User: The target is a bacterial CBS domain-containing protein, or possibly one domain of it: MRNYIVKDLMVPISEYATVPEEATLFEAVLALEKAQEKFQQNRYSHRAVLILDKNKKVIGKLSQMDFLTALEPKDANLERIRRFKWFGFSRKAVALQQEEYLKASPPIPDLYSKVAKKRVTEFMQRPTEGEYVDENATLEMALHQLTAESNLSLLVARKSEIVGILRLADVFAAVYHTMKESESLQGNGEAG

The starting design is a 63-residue minibinder: MRSMSFREKREELLRSFIELLRAFREFLRSGSSSATERYARAFKNLSGYSFEELIDFLSFFYQ

What does the site look like?

Reply: It is mostly helical. Binder helices 1 and 3 cover a hydrophobic surface around the target's Phe172 and also reach its Trp86, while helix 2 lies against its Tyr176 and Met179. At a polar edge, binder arginines form salt bridges with the target's Glu140. All structures and binding outcomes here are computed predictions, not measurements.

User: How does a variant with Lys9Trp and Ile18Val, both in helix 1, compare with the start?

Reply: It ranks about the same, so the starting design remains the incumbent, the best so far and the base for the next variant. Lys9 rests against the target's Phe87, whereas tryptophan finds no lasting partner. Val18 keeps isoleucine's contact with the target's Thr147, as a similar branched side chain might.

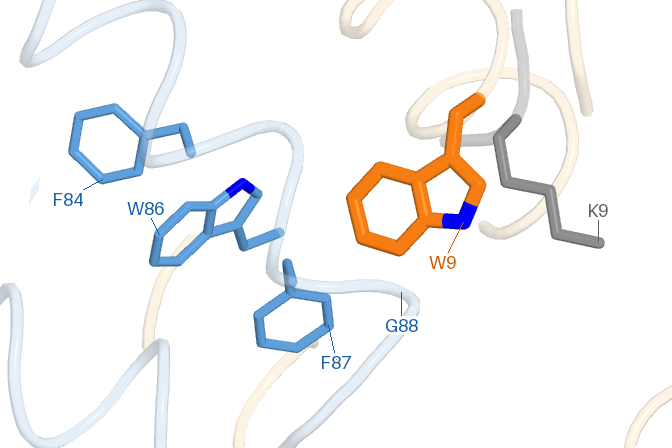
Lys9Trp near the target's Trp86 and Phe87, with the old side chain gray, the new one orange and target residues blue. Dashes in these pictures mark polar contacts in a single prediction; the discussion ignores those that don't recur across predictions.

User: What about Leu13Trp alone, in the same helix?

Reply: Computed binding goes down sharply. Leu13 has no persistent target contact, and the variant cannot be placed reliably, so contacts do not explain the loss. The bulky indole may simply lack room.

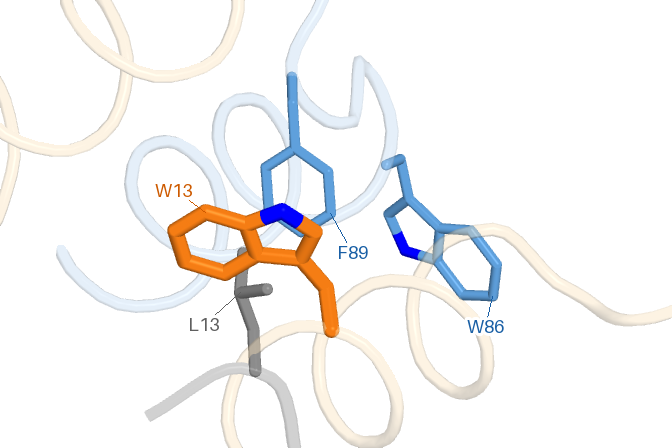
Leu13Trp beside the target's Trp86 and Phe89.

User: And Leu21Pro with Arg22Trp, further along helix 1?

Reply: This variant ranks far lower, with no dependable pose. In the incumbent, Leu21 lies against the target's Leu143 and Thr147, and Arg22 hydrogen-bonds to that threonine's backbone. Proline tends to break helices and tryptophan lacks arginine's flexible polar reach, so either mutation could be responsible.

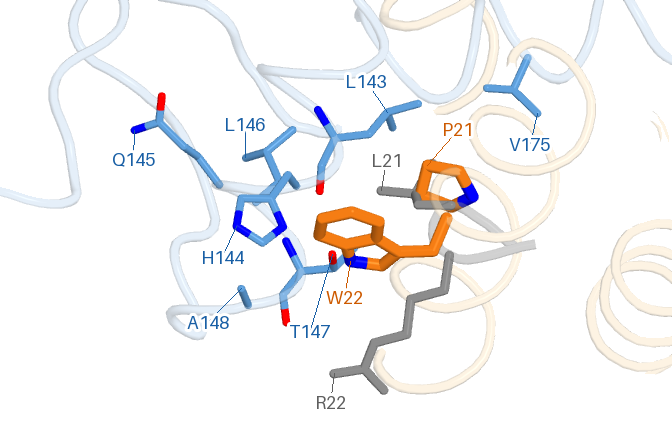
Leu21Pro and Arg22Trp, laid onto the earlier design's pose, near the target's Leu143 and Thr147.

User: What does Phe61Gln do in helix 3?

Reply: It is expected to reduce affinity. Phe61 sits against the target's Met65 and Trp86, while glutamine only grazes Met65. A salt bridge appears between binder Asp56 and target Arg91, but it apparently cannot make up for removing a ring from this hydrophobic patch.

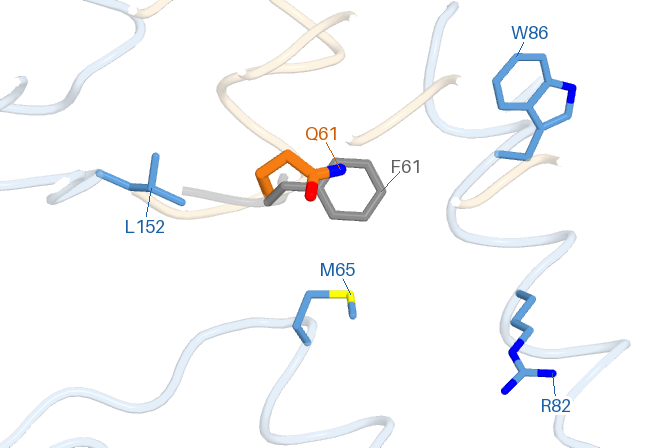
Phe61Gln with the target's Met65 and Trp86.

User: How about Leu21Ile in helix 1 with Leu46Ala in helix 2?

Reply: The pair underperforms heavily in silico, and its placement is uncertain. Leu21 normally meets the target's Leu143 and Thr147, and Leu46 brushes the target's Phe172. Isoleucine's branching near the backbone may fit poorly, or alanine may leave a cavity; the variant cannot separate these effects.

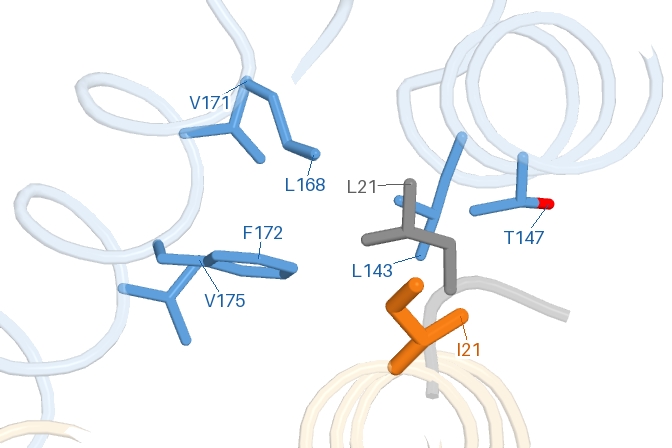
Leu21Ile among the target's Leu143, Thr147 and Phe172.

User: What happens with Leu13Ile in helix 1 and Ile55Leu in helix 3?

Reply: The variant ranks lower. Leu13 has no regular target partner, whereas Ile55 fits against the target's Ala169 and Phe172. With no trustworthy pose the cause is unclear, but both mutations preserve size and hydrophobicity, which suggests that shape matters.

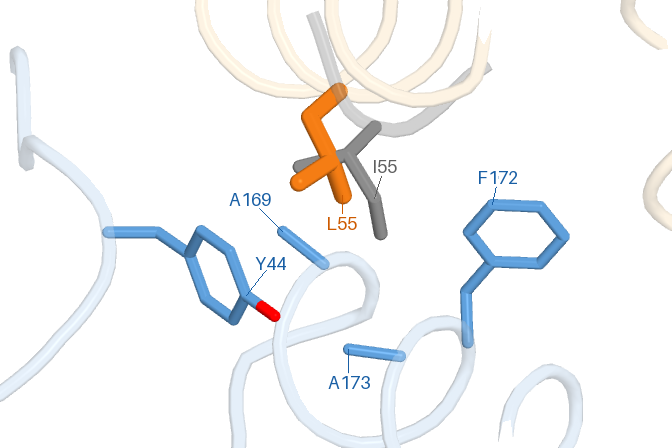
Ile55Leu near the target's Tyr44, Ala169 and Phe172.

User: And Phe51Val in helix 3 with Tyr62Lys in the terminal loop?

Reply: A large drop in affinity is expected, and no convincing pose emerges. Phe51 spans the target's Phe172, Ala173 and Tyr176, and Tyr62 leans on the target's Leu152. Valine probably covers less of that aromatic surface, and lysine brings charge to a nonpolar contact. Either could hurt.

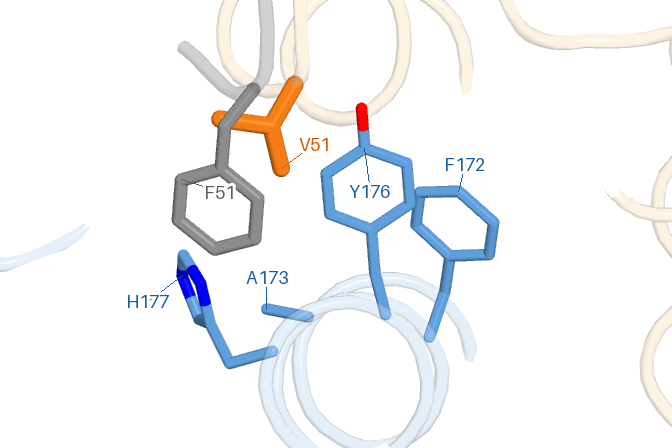
Phe51Val facing the target's Phe172, Ala173 and Tyr176.

User: What about Leu20Phe alone, in helix 1?

Reply: It outperforms the start in silico and becomes the incumbent. Phenylalanine keeps leucine's contacts with the target's Phe172 and Val175 and extends to its Met179. Some contacts change elsewhere too, but the likely explanation is that the larger ring fills this hydrophobic surface more fully.

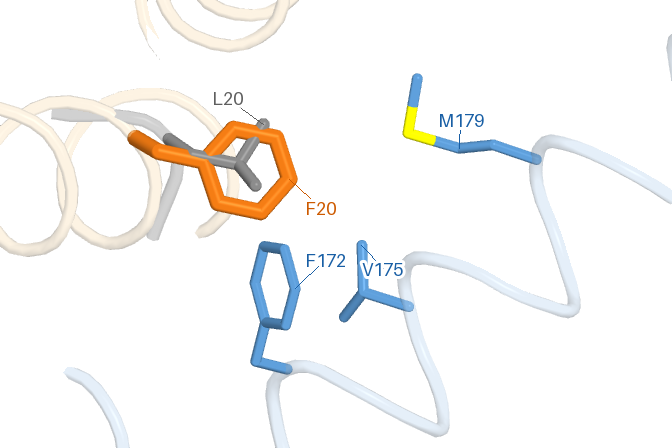
Leu20Phe against the target's Phe172, Val175 and Met179.

User: On that background, how do Phe24Trp in helix 1 and Tyr62Lys in the loop fare?

Reply: Computed binding goes down steeply, and the binder has no reliable placement. Phe24 nestles among the target's Met1, Leu143 and Val175, where tryptophan may be too large. Tyr62Lys again removes the ring beside the target's Leu152, making it a suspect, though it never appears alone.

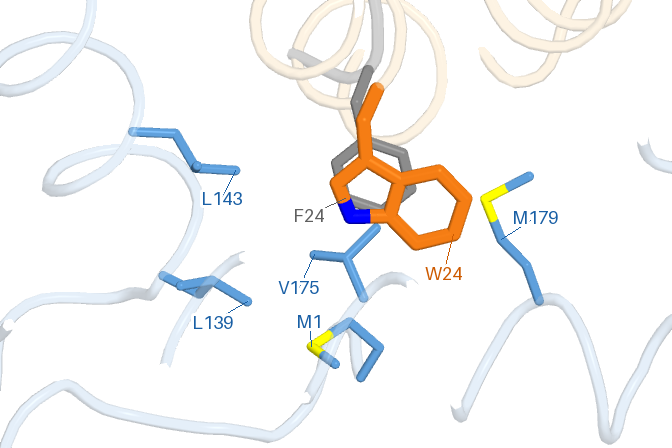
Phe24Trp among the target's Met1, Leu143 and Val175.

User: What about Phe57Val and Phe60Leu, both in helix 3?

Reply: Together they rank far lower. Phe57 contacts the target's Trp86, which valine no longer holds. Phe60 lies across a target patch including Gln64, Met65 and Lys85, while leucine only skims the target's Arg47 and Gln64. The smaller side chains seem unable to cover what the rings do.

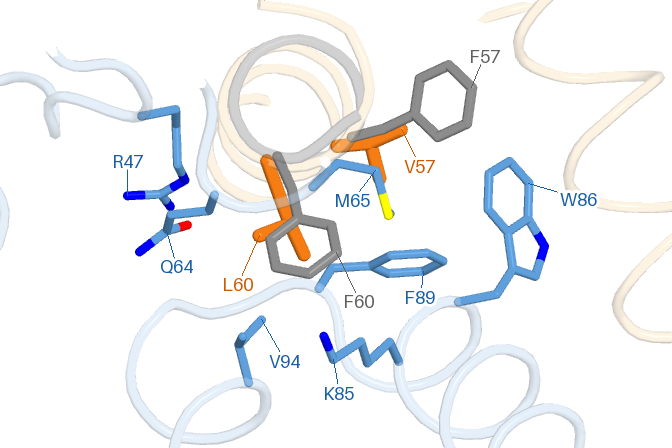
Phe60Leu and Phe57Val near the target's Gln64, Met65 and Trp86.

User: And Phe6Tyr with Ile18His, in helix 1?

Reply: This variant underperforms in silico. Phe6 rests along the target's Arg82, Arg83, Trp86 and Phe87, but the pose shifts and tyrosine merely brushes its Lys92 and Ala93. His18 loses isoleucine's contact with the target's Thr147, and binder Arg22 loses its hydrogen bond there. Added polarity at either position may unsettle the helix's fit.

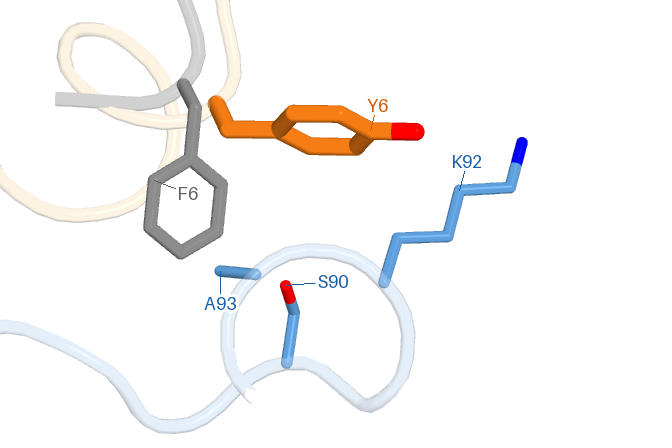
Phe6Tyr, with the old binder laid onto the new pose, near the target's Lys92 and Ala93.

User: How do Arg10Lys in helix 1 and Tyr39Trp in helix 2 compare?

Reply: They are expected to enhance affinity, and both join the incumbent. Tyr39 meets the target's Met179, and tryptophan's broader ring also reaches its Val175 and Thr178. Neither residue at binder position 10 engages the target consistently, so Trp39 is the likelier contributor, although its effect is not isolated.

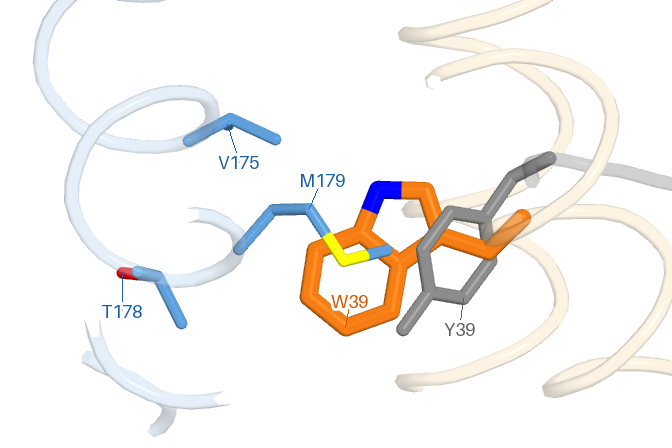
Tyr39Trp against the target's Val175, Thr178 and Met179.

User: What does Tyr62Met do by itself in the loop?

Reply: It ranks far lower. Methionine leaves the target's Leu152, tyrosine's partner, for its Arg167. Distant contacts also disappear, including binder Phe20 with target Tyr176 and binder Trp39 with target Thr178. The tyrosine may therefore help seat the whole binder.

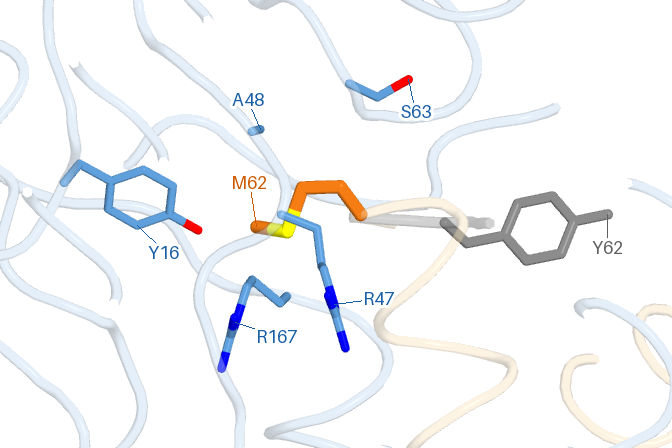
Tyr62Met, with the old binder laid onto the new pose, near the target's Arg47 and Arg167.

User: What about Phe20Met with Arg25Lys, in helix 1?

Reply: Computed binding goes down by a wide margin. Met20 keeps the target's Phe172 and Val175 but loses its Tyr176 and Met179. Lys25 stays beside the target's Glu140 and His144, without arginine's salt bridge to the former or hydrogen bond to the latter. Keeping the charge does not preserve those bonds, and both mutations plausibly contribute.

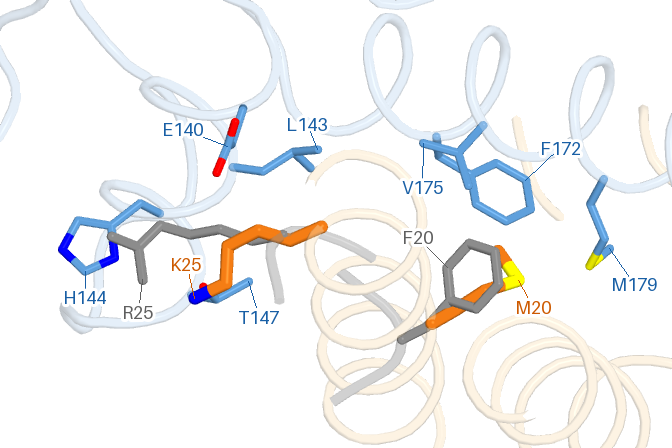
Arg25Lys and Phe20Met with the target's Glu140, His144, Phe172 and Met179.

User: And Phe27Trp in helix 1 with Tyr62Glu in the loop?

Reply: The combination is expected to reduce affinity. Either ring at position 27 only grazes the target's Arg2. Glu62 trades contact with the target's Leu152 for a salt bridge to its Arg167 and a hydrogen bond to its Tyr16. Those bonds may not repay the lost ring and the cost of stripping water from a charge.

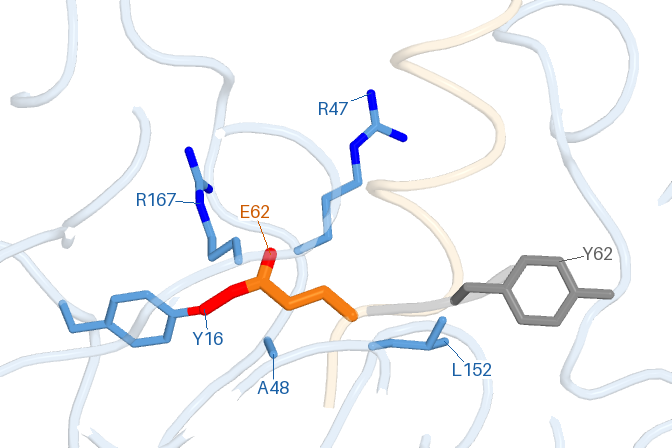
Tyr62Glu, with the old binder laid onto the new pose, near the target's Tyr16, Leu152 and Arg167.

User: How about Lys9Gln in helix 1 with Thr36Phe in helix 2?

Reply: Computed binding goes up, and the incumbent takes both mutations. Thr36 has no lasting target contact, whereas phenylalanine reaches the target's Ser182 and Gln186. Position 9 has no stable partner before or after. The added surface under the ring probably explains the gain, though Gln9 could contribute.

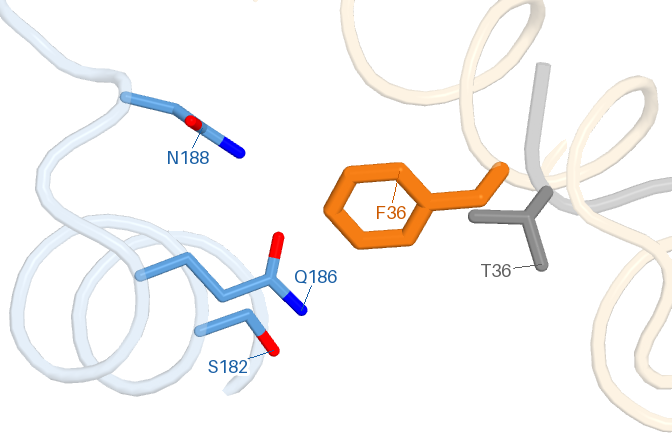
Thr36Phe beside the target's Ser182 and Gln186.

User: What happens with Ile55Ser in helix 3 and Tyr62Met in the loop?

Reply: The variant ranks lower, so the incumbent stays. Small, polar serine gives up isoleucine's contacts with the target's Tyr44, Ala169 and Phe172. Met62 does retain the target's Leu152 here, but since Tyr62Met underperforms alone, serine cannot take all the blame.

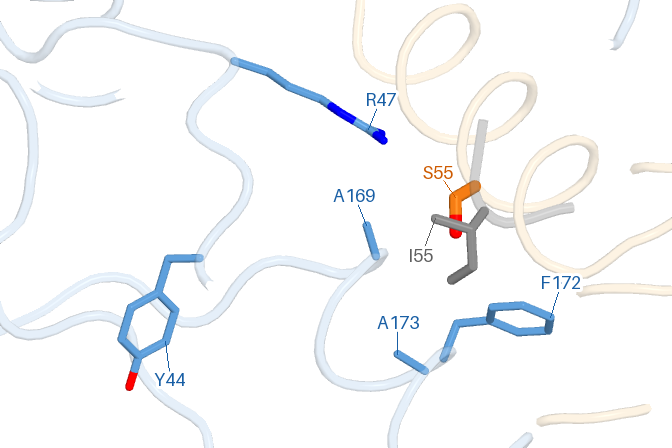
Ile55Ser near the target's Tyr44, Ala169 and Phe172.

User: Which design is best overall?

Reply: The one carrying Lys9Gln, Arg10Lys, Leu20Phe, Thr36Phe and Tyr39Trp ranks far higher than the start, with a confidently predicted interface. Its sequence is: MRSMSFREQKEELLRSFIEFLRAFREFLRSGSSSAFERWARAFKNLSGYSFEELIDFLSFFYQ

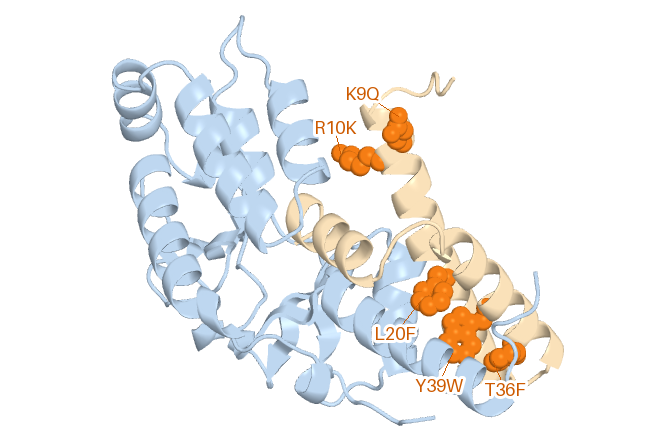
The whole final complex, with the target pale blue, the binder pale orange and side chains that differ from the start as orange spheres.

User: What does this target want from a binder?

Reply: The predictions favor broad hydrophobic coverage of the target helix running from Phe172 to Gln186. Binder Phe20 has the clearest support, while Trp39 and Phe36 are each supported by a paired change. Around them, the favored binder keeps aliphatic Leu21 and Ile55 and aromatic Phe24 and Phe51. It also keeps Phe6, Phe57, Phe60 and Phe61 over the target's Met65 and Trp86 region, and Tyr62 against the target's Leu152. At the polar edge, Arg22, Arg25 and Arg29 bond with the target's Thr147, His144 and Glu140.

The predictions argue against shrinking the contact rings, making hydrophobic contacts polar, replacing Tyr62, or putting tryptophan at binder position 13 or proline within helix 1. Many of these warnings rest on paired mutations. Added bulk seems favored where it reaches more target surface while preserving the existing fit.